# Nanobody mutants against the BRCT domain of mouse PAX-interacting protein 1

The target is the BRCT domain of PAX-interacting protein 1 from *Mus musculus*.

Target sequence: PGGKPCSQHIISVTGFVDNDRDDLKLMAYLAGAKYTGYLCRSNTVLICKEPSGLKYEKAKEWRIPCVNAQWLGDILLGNFEALRQVQYS

Starting nanobody binder, numbered sequentially along the chain: DVQLQASGGGSVQAGGSLRLSCVASQNILNFPLMGWYRQVPGSQRERVALIARRIIDYAGSVEGRFTISRDNAKNSIYLQMNNLKPEDSAVYYCRALKREFYWGQGTQVTVSS

Predicted complex (target, then binder):
Amino acid sequence: PGGKPCSQHIISVTGFVDNDRDDLKLMAYLAGAKYTGYLCRSNTVLICKEPSGLKYEKAKEWRIPCVNAQWLGDILLGNFEALRQVQYS
Amino acid sequence: DVQLQASGGGSVQAGGSLRLSCVASQNILNFPLMGWYRQVPGSQRERVALIARRIIDYAGSVEGRFTISRDNAKNSIYLQMNNLKPEDSAVYYCRALKREFYWGQGTQVTVSS
């Protein structure tokens, strides 16, 4: 939907399973973002449960910002300061 | 640590109503997402309703019958369940996101025909 705070983001996630991953996908949609199950160079942010794993390592290599789930949650609450933060580097 | 206490479950005839409550141990203004899931034995927990600020999302099977609401003063969310059907029988779980995802203890809802 138009006017969403993450409309320019292409989000992927790592370390989340089942309901947690499904909720993050829904939250990404509600924030206006695209969501991919994979990580590629065109992704703009990776949401990590922990700073570990293959996606995390690739995101660091490709200099894709790595954040936690609270990043997306804060944006949905209207706390747009989160848009500038990298929480895992 | 976040603790979520759900209550209000019980037995009711089809067509009846129940209201579930979930009280959080912390100020819910700090929770970007809260909501309700439900589970029947042998299945994954399924989303029922989510609330983030003023954005509300319902599962299609409950839309129009269930209403999620929030009372910040009581650190609580509620699920008003109207026109209940036997297929709504499940354990209902309160859920929240802060830094991590949290689950409350379940409350059983049983709807008999």

All structures, and all judgments of whether an edit strengthens, weakens or preserves binding, are computed rather than measured.

## 1. R95Y

Binder R95, in CDR3, forms salt bridges with target D20 and D23 and lies against N19, hydrogen-bonding to its backbone. If R95Y is applied to the starting design, predicted binding falls sharply. The mutant cannot be placed reliably on the target. Tyrosine lacks the positive charge that complements these aspartates, which probably removes an anchor.

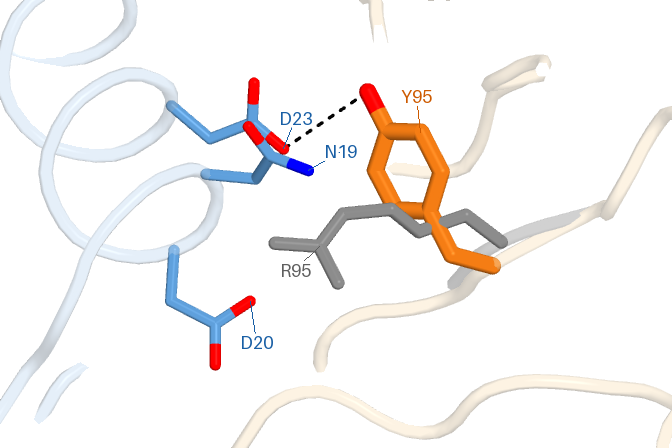
R95Y near target N19, D20 and D23, with the old side chain gray, the new one orange and target residues blue. These views use one predicted model apiece and draw its polar contacts as dashes; a bond that most other predictions lack is treated as absent in the text.

## 2. F101Y

Binder F101, also in CDR3, rests against target F16, D20, D23 and L24. Predicted binding after F101Y is greatly reduced, and no dependable binding geometry emerges. The only addition is a hydroxyl, suggesting that the site has little room for a larger or more polar ring.

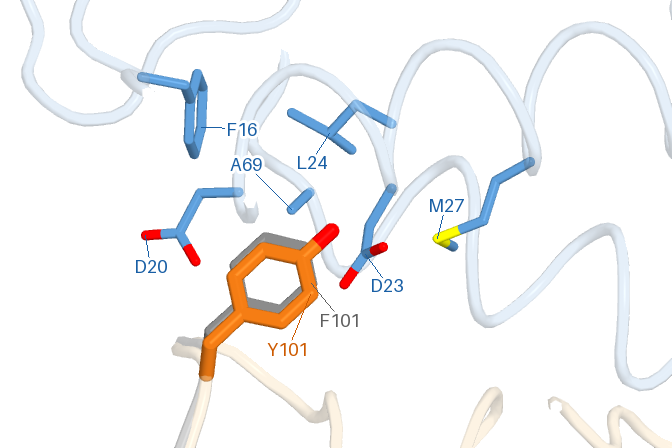
F101Y with target F16, D20, D23, L24, M27 and A69.

## 3. R53G

In CDR2, binder R53 contacts target L77 and hydrogen-bonds to its backbone. R53G is a predicted improvement on the starting design and is carried forward in the working design. Glycine only grazes target L76 and L77, so added contact does not explain the gain. A long, charged side chain may be costly beside these leucines, or glycine may let the loop settle more comfortably.

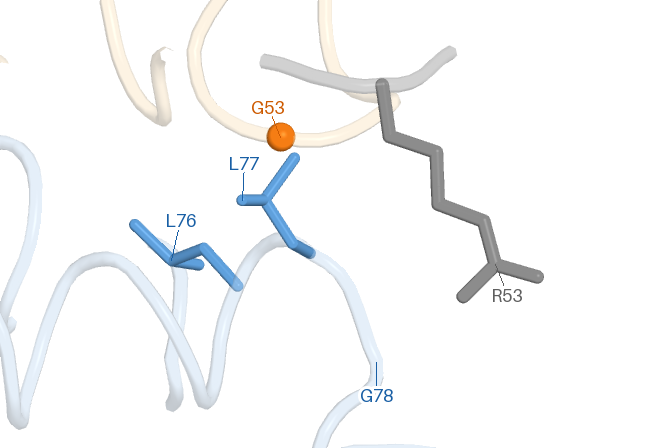
R53G with target L76, L77 and G78.

## 4. P32A

Binder P32, in CDR1, sits against target G73 and L77. According to the model, P32A likely has no effect on binding, and proline is retained. Alanine reaches the same residues, so a small nonpolar side chain seems sufficient without the constraint of the proline ring.

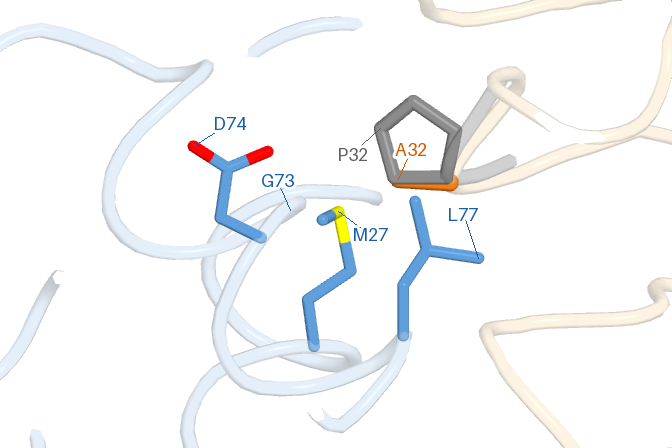
P32A with target M27, G73, D74 and L77.

## 5. A52T

Binder A52, in CDR2, makes only marginal contact with target L30 and L76. The A52T mutant is predicted to be on par with the working design and is not adopted. Threonine meets L76 more fully, but the cost of bringing a hydroxyl to a hydrophobic surface may offset that contact.

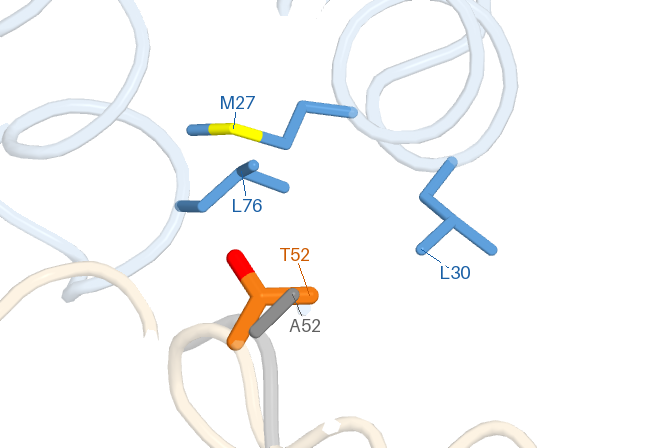
A52T with target M27, L30 and L76.

## 6. F101Y

F101Y is now tested with R53G present, where binder F101 still contacts target F16, D20, D23 and L24. Introducing it greatly decreases predicted affinity. This time a complex is modelled, in which tyrosine retains F16, D20 and D23 but loses L24, while binder L97 parts from target A69. The hydroxyl plausibly keeps the ring from seating as phenylalanine does.

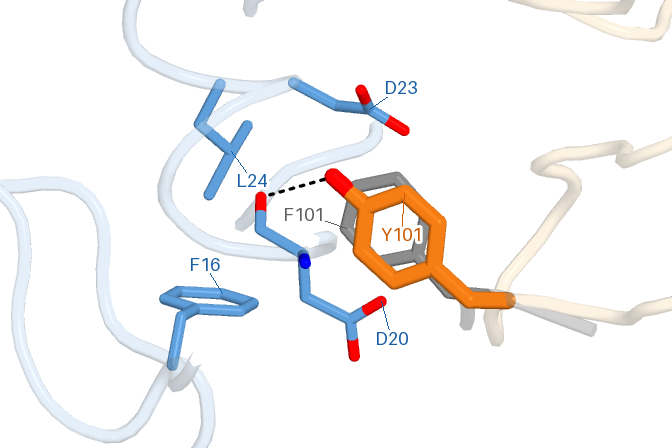
F101Y with target F16, D20, D23 and L24.

## 7. F101N

F101N replaces the same ring, which spans target F16, D20, D23 and L24, with a small amide. With this edit, predicted binding goes down.

Asparagine hydrogen-bonds to D23 but gives up the ring's packing, and the binder shifts on the target. Binder L33 loses target D23 and M27, and binder Y37 loses N19. In exchange, binder P32 meets target L76, binder L50 meets L26, and binder D57 hydrogen-bonds to Y29. These gains apparently cannot replace a ring that helps fix the binder's orientation.

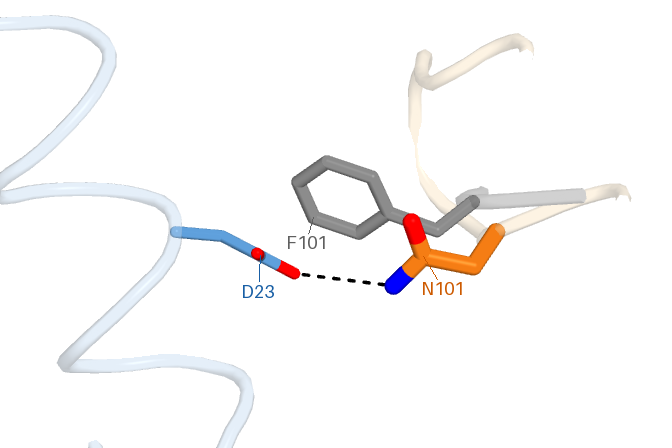
F101N near target D23, with the old binder superposed on the new pose.

## 8. D57G

Binder D57, in CDR2, lightly brushes target L26. After D57G, predicted binding is essentially unchanged, and aspartate stays. Glycine makes no persistent target contact. Elsewhere, binder R47 gains a salt bridge to target D23 and binder Y37 loses N19. An aspartate at the edge of a leucine probably contributes little.

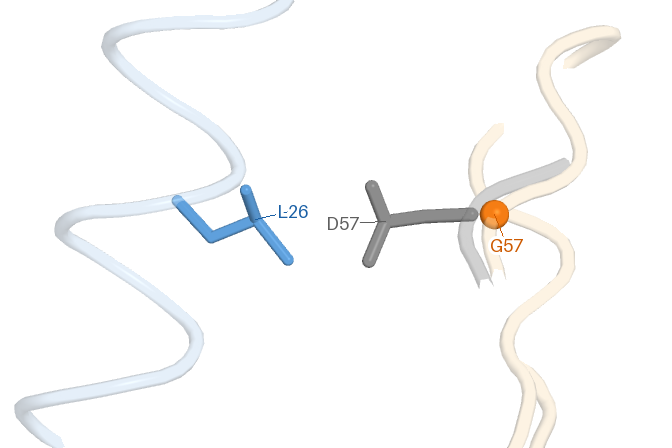
D57G with target L26.

## 9. L33Y

In CDR1, binder L33 lies against target D23 and M27. L33Y is a predicted regression from the working design. Tyrosine keeps both neighbors and hydrogen-bonds to D23, which also gains a salt bridge from binder R47. However, binder Y37 loses its packing with target N19 and D23, and binder F101 loses F16. The larger ring may disturb the surrounding fit by more than the polar bonds repay.

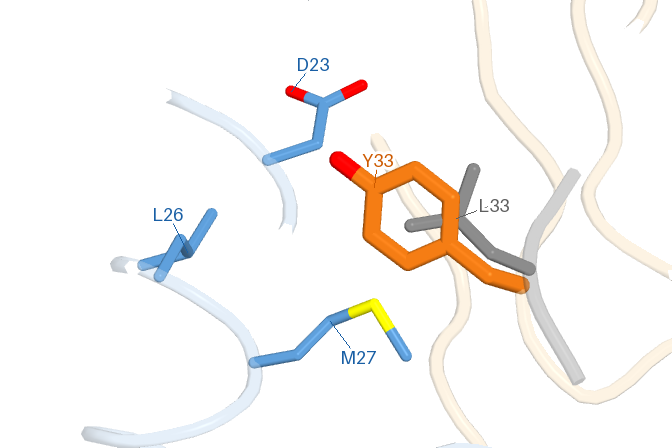
L33Y with target D23, L26 and M27.

## 10. L50D

Binder L50, in CDR2, has only glancing contact with target D23 and L26. The model indicates that L50D likely diminishes binding severely, and it finds no reliable arrangement of the complex. A carboxylate here would probably be repelled by D23 and poorly solvated beside L26. Even a position with little direct contact can restrict which chemistry is tolerated.

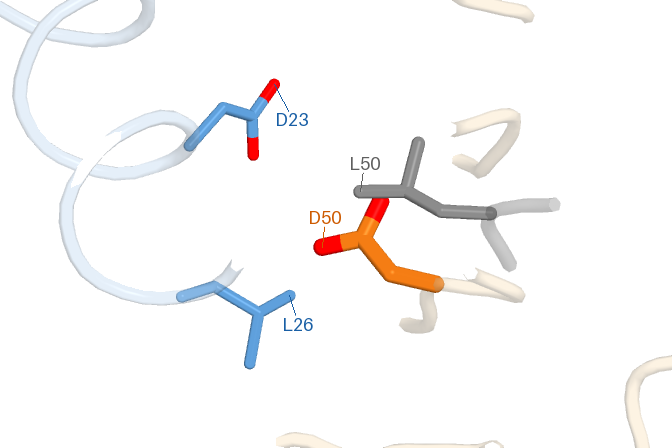
L50D with target D23 and L26.

## 11. F101W

F101W enlarges the binder ring that contacts target F16, D20, D23 and L24. The mutant is predicted to be a far poorer binder than the working design. Tryptophan keeps all these neighbors, reaches target A69 and hydrogen-bonds to D23, while binder Y37 loses its packing against D23. The contacts alone do not explain so large a drop. Together with the tyrosine and asparagine results, it suggests a site closely matched to phenylalanine in size and polarity.

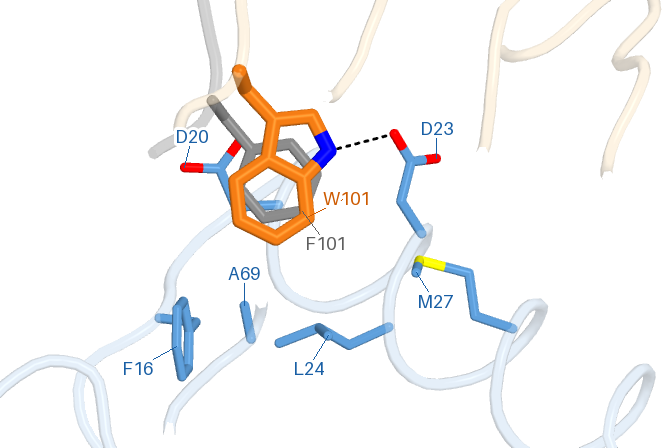
F101W with target F16, D20, D23, L24, M27 and A69.

## 12. R99H

Binder R99, in CDR3, skims target N68 and Q70. Introducing R99H leaves predicted affinity about the same, and the edit is not kept. Histidine remains in faint contact with Q70 alone, consistent with a peripheral side chain whose length and charge matter little.

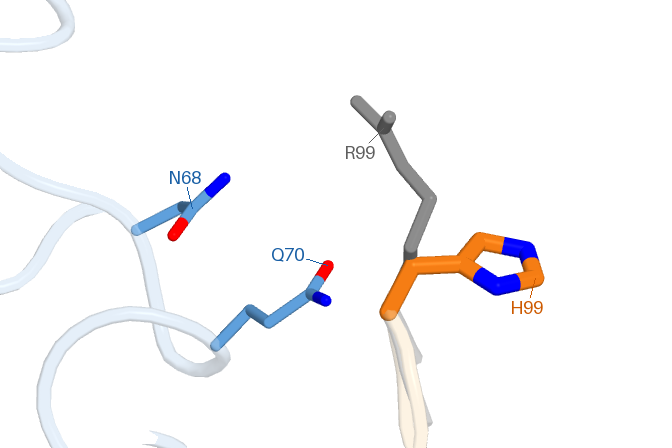
R99H with target N68 and Q70.

## 13. L33A

L33A shortens the binder leucine that meets target D23 and M27. When it is applied, predicted binding declines. Alanine retains only M27, and binder Y37, L97 and F101 lose target N19, A69 and D23, respectively. Binder R47 gains a salt bridge to D23 and binder L50 meets target L26, without making up the difference. Since tyrosine also fares worse, leucine's intermediate size may best support the neighboring contacts.

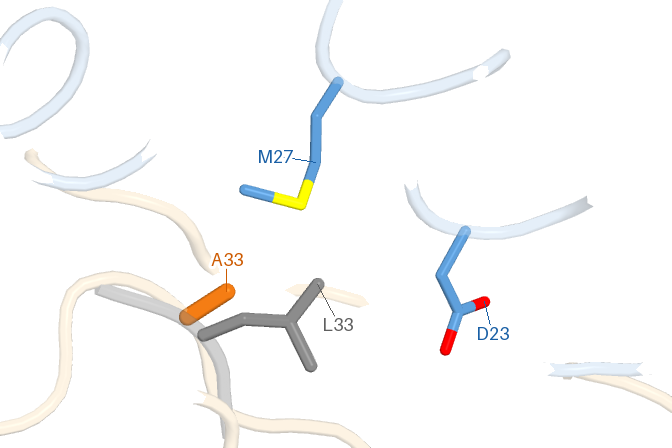
L33A with target D23 and M27.

## 14. K98T

Binder K98, in CDR3, is only just in contact with target Q70. Computed binding after K98T is about unchanged, so lysine remains. Threonine is similarly marginal, and the salt bridge between binder R47 and target D23 appears again. That bridge has accompanied both neutral and unfavorable edits, so it is a poor guide to improvement.

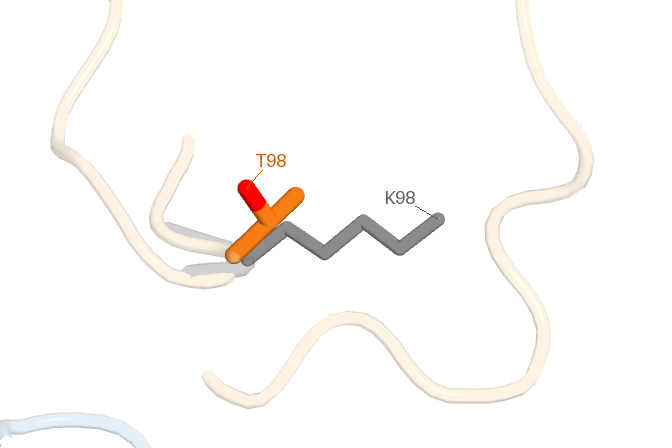
K98T, with no target residue close enough to be drawn.

## 15. G53E

Binder G53, introduced earlier in CDR2, sits at the fringe of target L76 and L77. G53E is predicted to be a large regression from the working design. Glutamate makes fuller contact with L77 but brings a charge to a nonpolar surface. Glycine outperforms both arginine and glutamate, which suggests that the position disfavors long, charged side chains of either sign, or benefits from a flexible backbone.

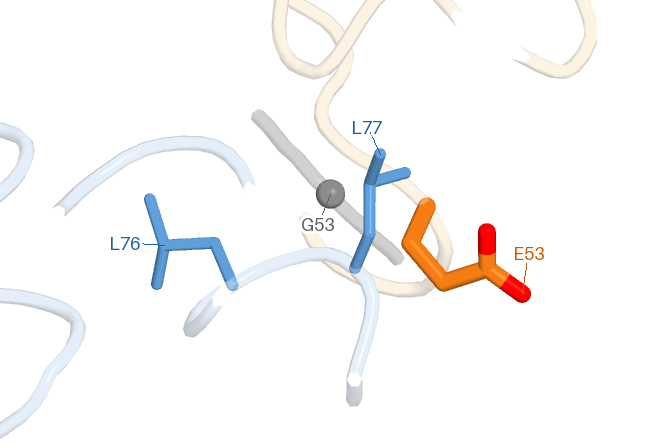
G53E with target L76 and L77.

## 16. R95P

R95P removes the binder arginine that pairs with target D20 and D23 and hydrogen-bonds to the N19 backbone. By the model's account, it likely weakens binding drastically, leaving no trustworthy placement of the binder. Proline may distort the base of CDR3, but the similar result with tyrosine points to loss of arginine's charge and hydrogen bonding as the shared cause.

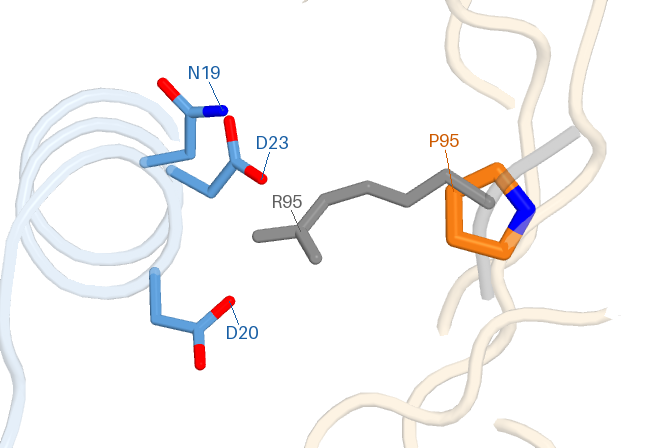
R95P with target N19, D20 and D23.

## 17. L97F

In CDR3, binder L97 contacts target M27 and A69. L97F is predicted to bind better than the working design and is carried forward alongside R53G.

Phenylalanine keeps both neighbors and extends to target Q70. Binder R99 now also rests against Q70 and hydrogen-bonds to it through the backbone. Meanwhile, binder R45 loses its backbone hydrogen bond to target N19, and binder F101 loses F16. The broader ring probably fills the space between the helices bearing M27 and A69 more completely, outweighing those losses.

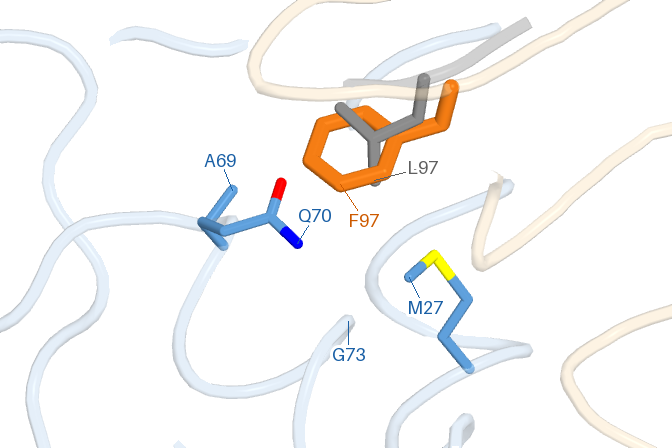
L97F with target M27, A69, Q70 and G73.

## 18. A52V

A52V adds a branched side chain where the binder's alanine scarcely reaches target L30 and L76. Introducing it increases predicted affinity, and it joins R53G and L97F in the working design. Valine nestles against target M27, L30 and L76. Threonine has nearly the same shape but gave no gain, which suggests that this patch rewards fully nonpolar bulk, although threonine was tested before L97F was present.

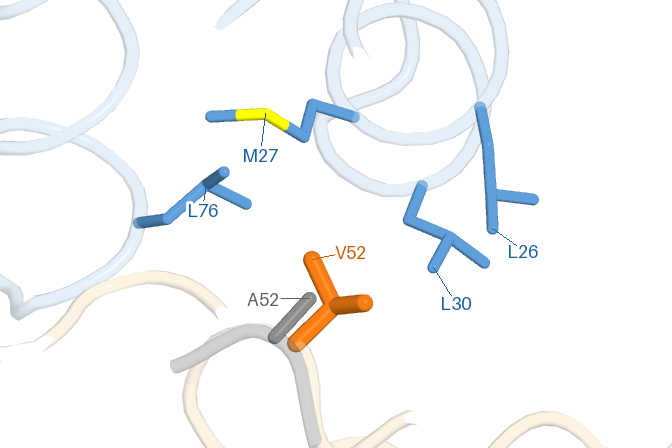
A52V with target L26, M27, L30 and L76.

## 19. R99G

In the working design, binder R99 lies against target Q70 and forms a backbone hydrogen bond with it. If R99G is applied, predicted binding stays level, and the edit is not adopted. Glycine loses the packing but preserves the hydrogen bond. As with histidine, the result suggests that the arginine side chain is dispensable.

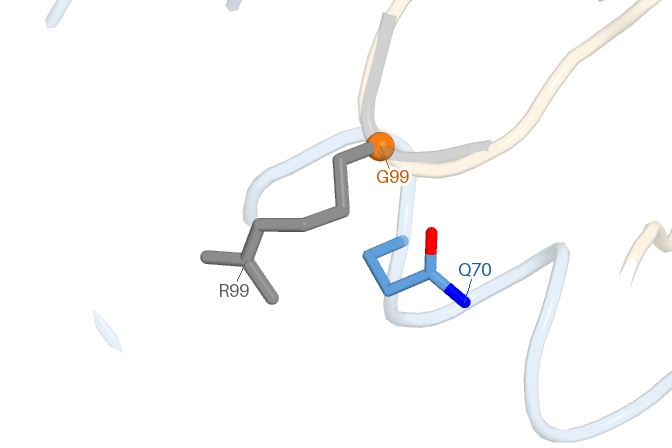
R99G with target Q70.

## Final design and target preferences

The best design carries A52V+R53G+L97F. It is predicted to bind far better than the starting design, and its interface is modelled with confidence.

Final sequence: DVQLQASGGGSVQAGGSLRLSCVASQNILNFPLMGWYRQVPGSQRERVALIVGRIIDYAGSVEGRFTISRDNAKNSIYLQMNNLKPEDSAVYYCRAFKREFYWGQGTQVTVSS

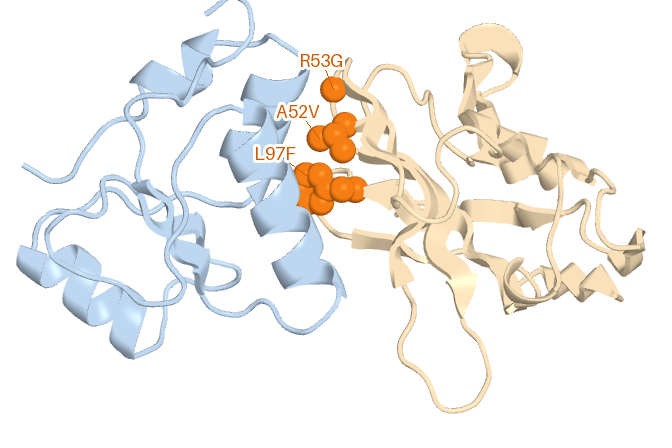
The final complex, with the target pale blue, the binder pale orange and side chains that differ from the start as orange spheres.

The predictions favor a binder that serves both an acidic and a hydrophobic region of this largely helical site. At target N19, D20 and D23, they favor keeping binder R95 for its charge and hydrogen bonding. Framework residues Y37, R45 and W103 also contact N19 in the final model, but were not varied. Beside them, binder position 101 prefers phenylalanine against target D20, D23, L24 and M27, and position 33 prefers leucine against D23 and M27.

On the hydrophobic side, the predictions favor phenylalanine at binder position 97, spanning target M27, A69 and Q70, and valine at 52, against M27, L30 and L76. Glycine is the best residue tested at 53. Binder positions 32, 57, 98 and 99 tolerate the substitutions tried, without benefit.

The predictions argue against an acidic residue at binder position 50, long charged side chains at 53, replacing R95, and moving to larger or smaller residues at 33 and 101. Extra hydrogen bonds to target D23 do not compensate for a poorer fit. The favored design preserves the arginine anchor and adds nonpolar bulk where the target has room for it.